Student: The target is a bacterial MmcQ/YjbR family DNA-binding protein: MRTRKEVIEFCMSLKQVYEDYPFHDSNWTLMRHEMNKKTFAFIFERNGHIWVNIKCDPEWILVWRETYDSVVPAFHMNKKYWNSIILDGSVPDEDIKRMIGESYDLIQAGIRRQK

The starting binder is a nanobody: QVQLAESGGGLVQAGGSLRLSCAASGRILDFILIGWFRQAPGKERDFVAGILNSVNKTYYADSVKGRFTITRDNYKNTLYLQMDSLKPEDTAVYYCKGFRYDRSTGLYERVWGQGTLVTVSS

Backbone model:
Amino acid sequence: MRTRKEVIEFCMSLKQVYEDYPFHDSNWTLMRHEMNKKTFAFIFERNGHIWVNIKCDPEWILVWRETYDSVVPAFHMNKKYWNSIILDGSVPDEDIKRMIGESYDLIQAGIRRQK
Amino acid sequence: QVQLAESGGGLVQAGGSLRLSCAASGRILDFILIGWFRQAPGKERDFVAGILNSVNKTYYADSVKGRFTITRDNYKNTLYLQMDSLKPEDTAVYYCKGFRYDRSTGLYERVWGQGTLVTVSS
Repeated sequence: MRTRKEVIEFCMSLKQVYEDYPFHDSNWTLMRHEMNKKTFAFIFERNGHIWVNIKCDPEWILVWRETYDSVVPAFHMNKKYWNSIILDGSVPDEDIKRMIGESYDLIQAGIRRQK
Repeated sequence: QVQLAESGGGLVQAGGSLRLSCAASGRILDFILIGWFRQAPGKERDFVAGILNSVNKTYYADSVKGRFTITRDNYKNTLYLQMDSLKPEDTAVYYCKGFRYDRSTGLYERVWGQGTLVTVSS
């Protein structure tokens, strides 16, 4: 998985999902839940690769960063809760899908517990 | 829906050992991430140890490295936490938590149990 189209196709398979282009800059594709209109994946091109910003459980977020060099604190997002995945071929497709799936679940819930 | 059930908590003296079990009602390898968390009275829930199944790697909080060991039994669909050299500050409710894909719903989900109490006396 390396292209914007491949990421969009996977996001659409998660059901009740739509793609959105709320910015003038068409480089940003937002994948949103139909029910709450919230974004679970931000897809953009940067430095010759597709990047995907996804929300992570803060209890697990460092595990992904420690596992993969191409999973980094999110570009333009709160780094406590968000990672960027750089689609440079170093992260296996299955783990890209899993991280997107986690973000989908967290955003669908709509409420995060603060402790 | 898959369930997680913790057991093996109890009262133990400082320096002692305890083994926690977390039984999954489904295949434990269907979890993407599975691990242990703990919450002491009046504190936030903290990560203890976890397994990322895709790369079969284990991760530990600094406070438990060298004392705690996480393992997985794929035949019994059970996650274990071996806790050695226990300290009073390890007193907490211990939770098993996992992240999985539910084939019946087509959705990703978080699953956690009700917890098991570990009390370490001095």

How does it sit?

Tutor: Structures and outcomes here are computed, so every verdict on binding is a prediction. Numbering is sequential along each chain, not an antibody scheme. Binder L33, F37, F47 and L52 cover the target's W60/W64 patch, while binder R45 and K97 pair with nearby acids. CDR3 lies along the target helix bearing R98, E102 and D105.

Student: Would you expect L52W to help?

Tutor: No, it should hinder engagement severely. This CDR2 leucine rests on target W64 and T67. With tryptophan, no reliable pose emerges, perhaps because it is too bulky.

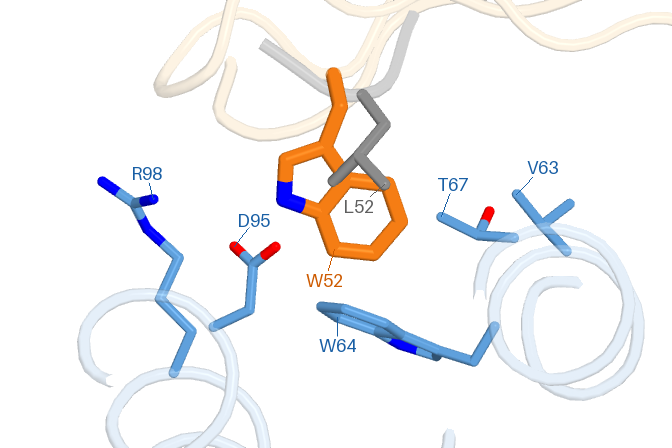
L52W beside target W64 and T67, with the old side chain gray, the new one orange and target residues blue. These views use one predicted model apiece and draw its polar contacts as dashes; the discussion ignores those that don't recur across predictions.

Student: Which binds more strongly, R103L+L107R or the baseline?

Tutor: The variant is predicted to, and becomes the baseline. In CDR3, position 107 trades packing on target Y104 for a hydrogen bond to Q108, while 103 has no lasting contact either way. The arginine seems the likelier contributor, but neither edit is isolated.

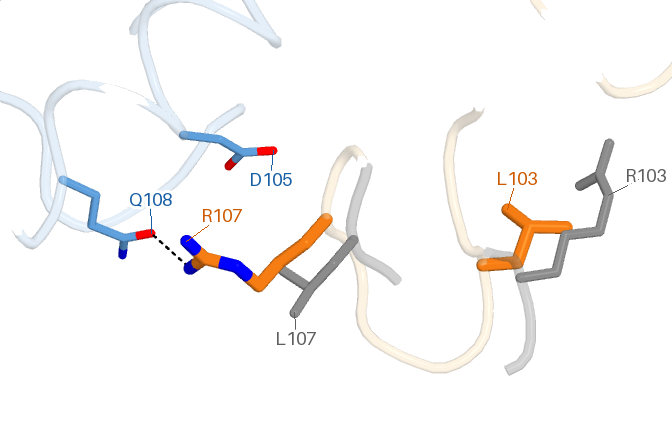
R103L+L107R with target D105 and Q108, the old binder overlaid on the new pose.

Student: After S54W, how well does it bind?

Tutor: Less well, the prediction says. The CDR2 serine hydrogen-bonds to target D95. Tryptophan lies against E94 and R98 instead, apparently a poor trade in such charged surroundings.

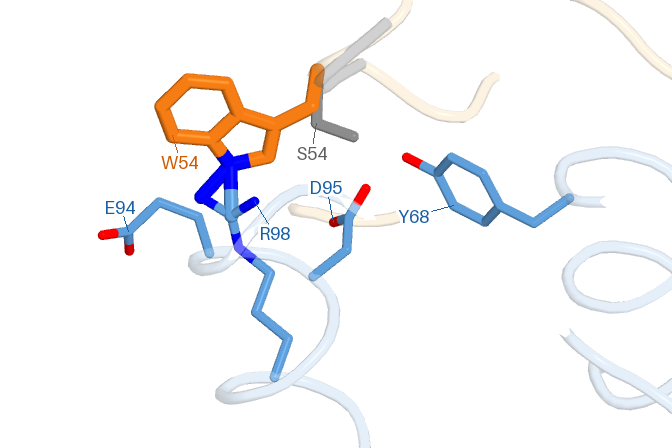
S54W with target E94, D95 and R98.

Student: Should S54A be avoided?

Tutor: Yes, predicted binding drops. Alanine loses the D95 bond and only grazes target R98. Binder I32 also leaves W64, though R107 gains a salt bridge to D105. With both replacements worse, the small hydroxyl seems useful.

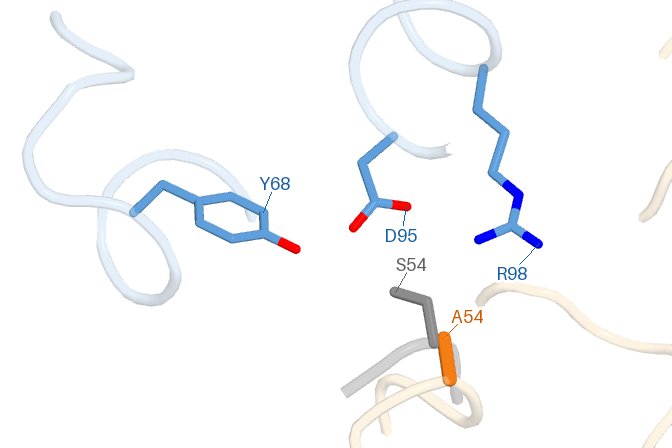
S54A with target D95 and R98.

Student: Would R107D help engagement?

Tutor: No, it should hinder it badly. The arginine bonds to target Q108, and aspartate yields no dependable pose. An acid beside target D105 is plausibly repelled.

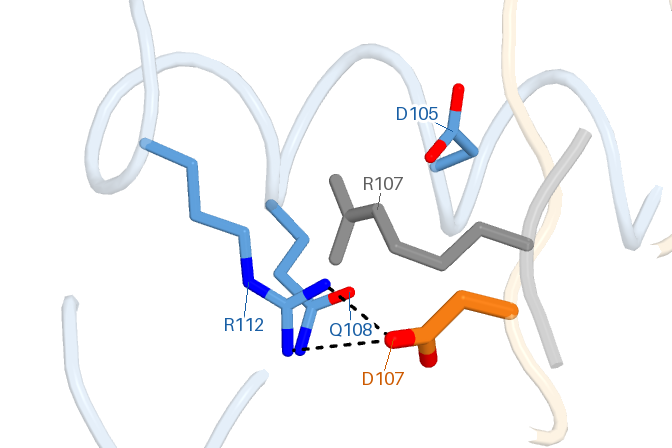
R107D with target D105 and Q108.

Student: How does L52F rank against the baseline?

Tutor: It is predicted to bind far more strongly, and is carried forward. Phenylalanine keeps target W64 and T67 and reaches Y68, probably filling space without tryptophan's bulk. Binder R107 gains a salt bridge to D105, although the I32 contact with W64 and the S54 bond to D95 disappear.

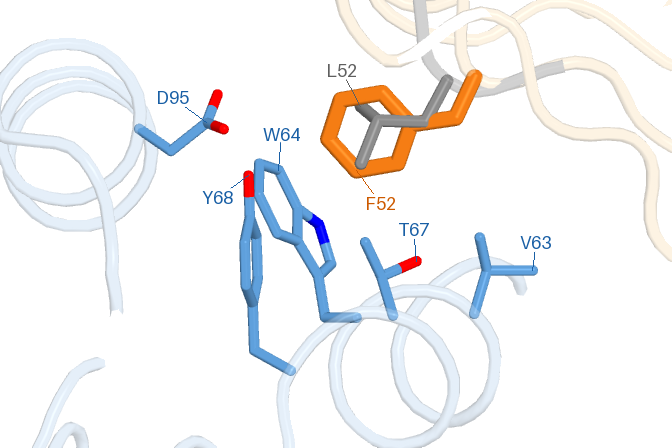
L52F with target W64, T67 and Y68.

Student: How is binding after R110Y?

Tutor: Probably better, so this becomes the baseline. The CDR3 arginine now pairs with target D57. Tyrosine gives up that salt bridge but packs against D57, L106 and I111, hydrogen-bonds to E102 and makes a backbone bond with Q114, which may suit this mixed surface. Binder S54 gains a bond to R98, while R107 loses its salt bridge.

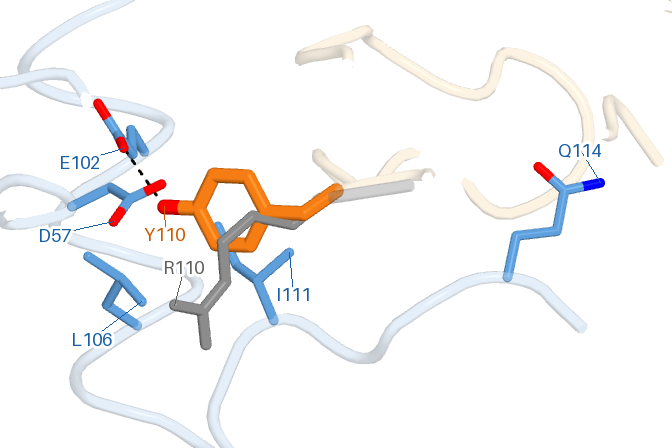
R110Y with target D57, E102, L106, I111 and Q114.

Student: Is Y108E+E109K one to avoid?

Tutor: Yes, predicted binding falls sharply. CDR3's Y108 lies across target R98, G101 and E102, its backbone bonded to D105, while E109 merely brushes the target's tail. The new glutamate pairs with R98 and the lysine with D105, but those salt bridges seem not to replace the ring's packing. Either edit could be responsible.

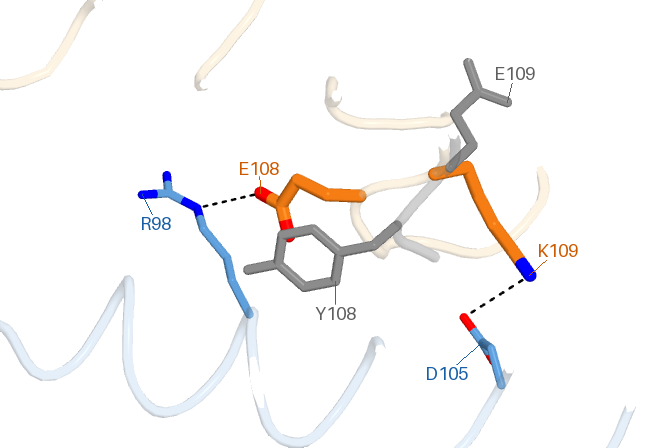
Y108E+E109K with target R98 and D105, the old binder overlaid on the new pose.

Student: Would you expect L33I+R107Y to help?

Tutor: No, it should hinder engagement. In CDR1, isoleucine keeps leucine's contacts with target W60 and W64 and adds V63. Tyrosine at 107 still touches D105 but loses the Q108 bond. That loss may matter, though the edits cannot be separated.

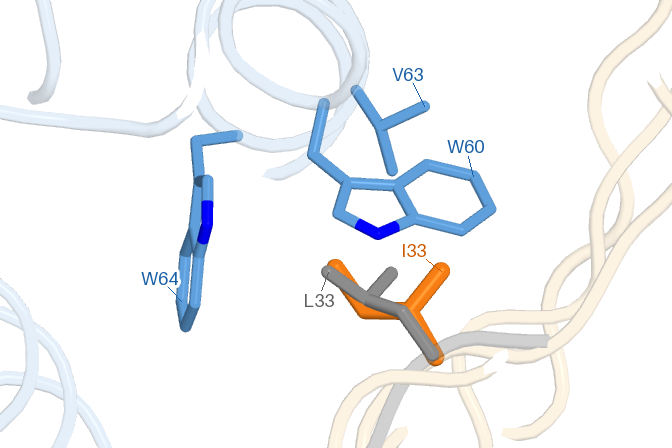
L33I with target W60, V63 and W64.

Student: Which is stronger, R107N+Y110K or the baseline?

Tutor: The baseline, by a wide predicted margin. No trustworthy pose remains. The arginine that reaches target Q108 and the ring against L106 and I111 go together, so neither can be singled out.

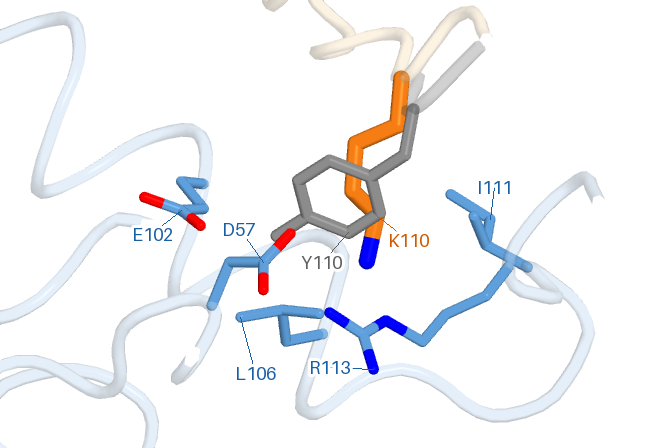
Y110K with target D57, E102, L106 and I111.

Student: After F99Y, how well does it bind?

Tutor: Probably much less well. This CDR3 ring still packs on target E102 and adds a hydrogen bond to its backbone, but binder Y108 loses E102 and W112 loses R113. The hydroxyl may displace its neighbors, though the contacts hardly explain so large a drop.

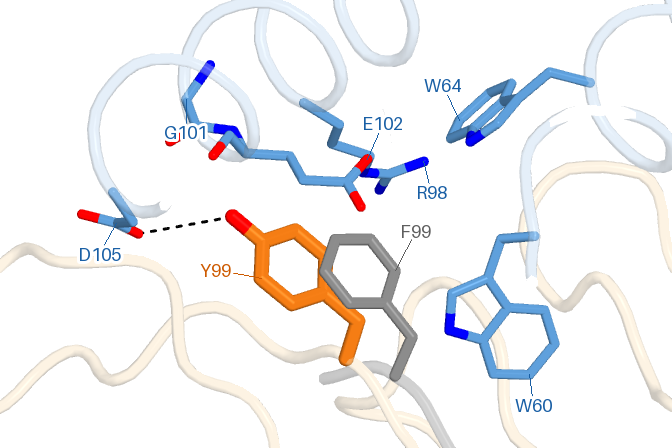
F99Y with target W64, R98 and E102.

Student: Should F52R+Y110N be avoided?

Tutor: Yes, predicted binding drops steeply. Arginine pairs with target D95 but abandons W64 and sits near R98, a like charge. Asparagine replaces tyrosine's contacts with hydrogen bonds to D57 and W60. This pair alone cannot assign the blame.

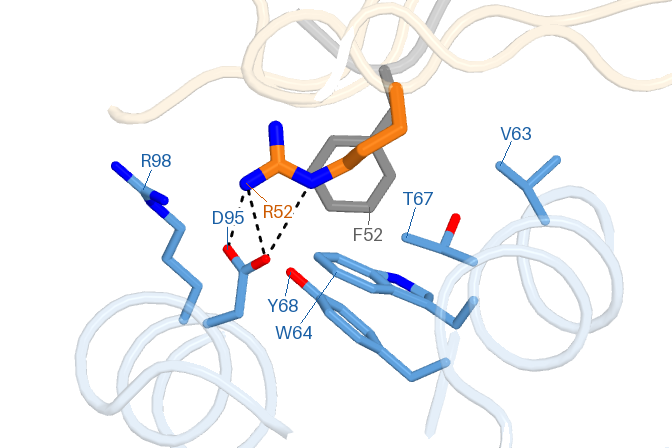
F52R with target W64, T67, D95 and R98.

Student: Would E109R help?

Tutor: No, it should hinder engagement greatly. Glutamate only skims target I111, R112 and Q114, and arginine makes no stable contact. Binder W112 loses R113 and S54 loses R98. The target's basic tail may disfavor a positive charge, which would also fit E109K, but direct contacts explain little.

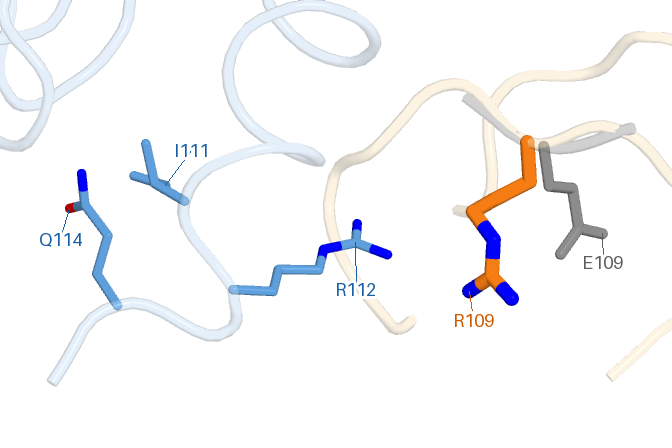
E109R with target I111, R112 and Q114.

Student: How does F52Y+K97H rank?

Tutor: The baseline is predicted to bind far more strongly. Tyrosine keeps target W64 and T67 and bonds to D95 and R98. Histidine, at the base of CDR3, contacts W60 but forfeits lysine's salt bridges to D57 and E59, and binder R45 loses E59 too. Lost charge pairing is a plausible cause, though tyrosine is not cleared.

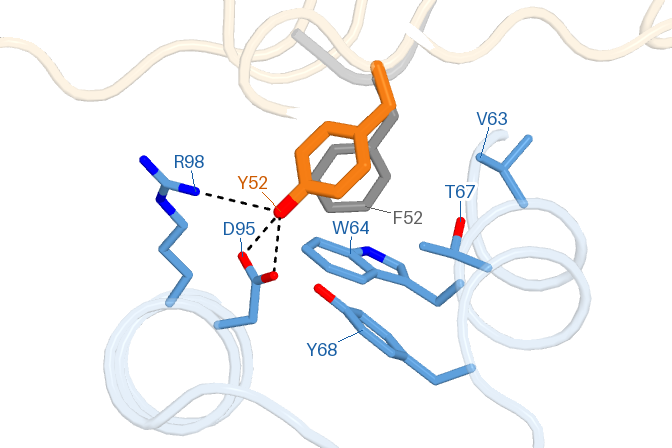
F52Y with target W64, T67, D95 and R98.

Student: And binding after F52W+Y59I?

Tutor: Probably much weaker. Tryptophan touches target V63, W64 and T67 but leaves D95. Isoleucine, also in CDR2, keeps only packing on T67, losing tyrosine's hydrogen bond there and its contacts with V63 and E66. Tryptophan fares poorly in step one too, but both edits may contribute.

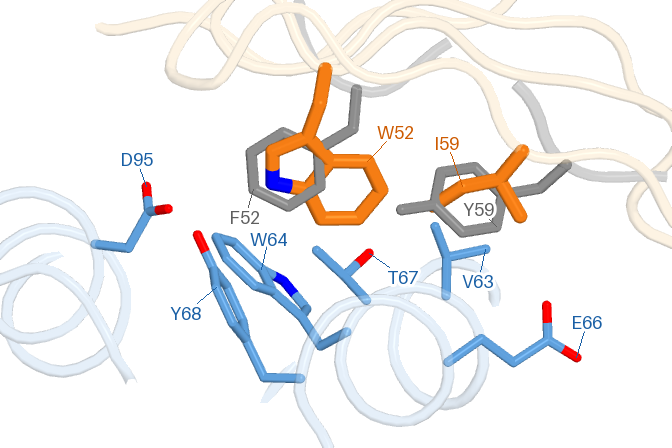
F52W+Y59I with target V63, W64, E66 and T67.

Student: Should Y110N alone be avoided?

Tutor: Not necessarily; it is predicted to be neutral, and the baseline stays. Hydrogen bonds to target D57 and W60 replace the ring's contacts, and binder K97 and F99 settle against W60. So a ring seems optional here, which points to F52R as the main problem in F52R+Y110N.

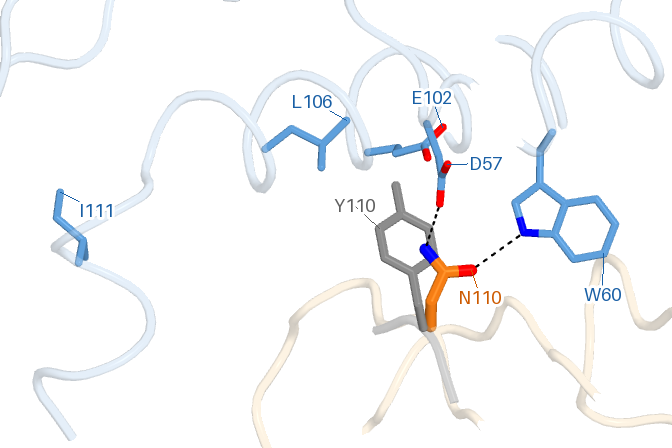
Y110N with target D57, W60, E102 and L106.

Student: Would you expect Y108K+V111K to help?

Tutor: No, it should hinder engagement severely, and no credible pose forms. The edits remove the ring on the target helix and CDR3's valine against Q114. Lysines near target R98 and the basic tail may be repelled, but their effects are not separated.

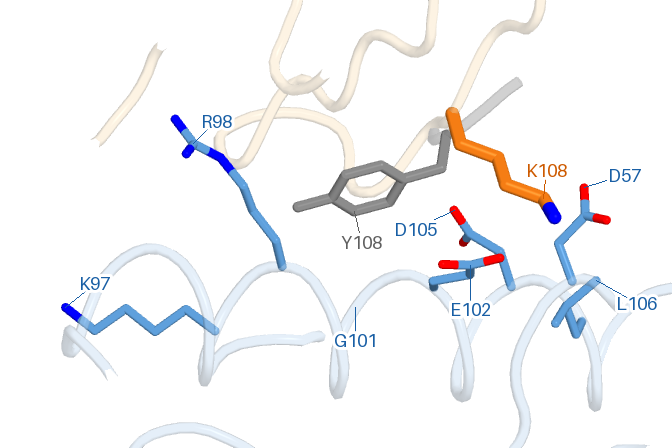
Y108K with target R98, G101, E102 and D105.

Student: Which design is best overall?

Tutor: The one carrying L52F+R103L+L107R+R110Y, predicted to bind far better than the start, with a confidently modelled interface: QVQLAESGGGLVQAGGSLRLSCAASGRILDFILIGWFRQAPGKERDFVAGIFNSVNKTYYADSVKGRFTITRDNYKNTLYLQMDSLKPEDTAVYYCKGFRYDLSTGRYEYVWGQGTLVTVSS

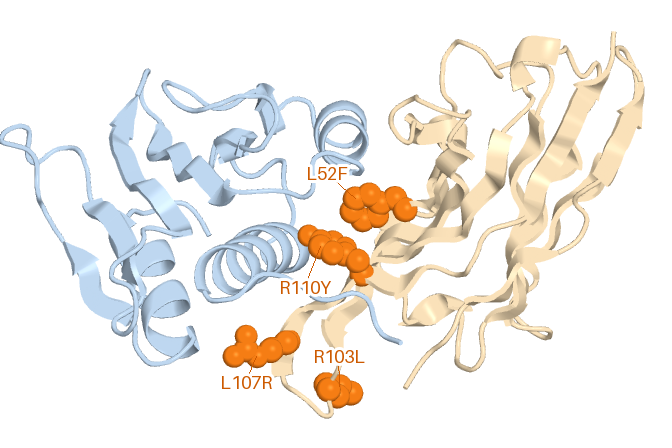
The final complex, with the target pale blue, the binder pale orange and side chains that differ from the start as orange spheres.

Student: What does this target want from a binder?

Tutor: The predictions favor hydrophobic cover over target W60 and W64 from binder L33, F37, F47 and especially phenylalanine at 52, with Y59 against T67. Along the target's R98 to Q108 helix, they favor phenylalanine at binder 99, tyrosine at 108 and arginine at 107. Binder 110 suits tyrosine or asparagine, both uncharged hydrogen bonders, and 54 suits serine. Binder R45 and K97 supply positive partners for the D57/E59 acids, although the evidence for K97, Y59 and Y108 comes from paired edits.

They disfavor tryptophan or arginine at binder 52, tryptophan or alanine at 54, tyrosine at 99, aspartate at 107 and a positive charge at 109. A new salt bridge or hydrogen bond does not by itself mean better predicted binding.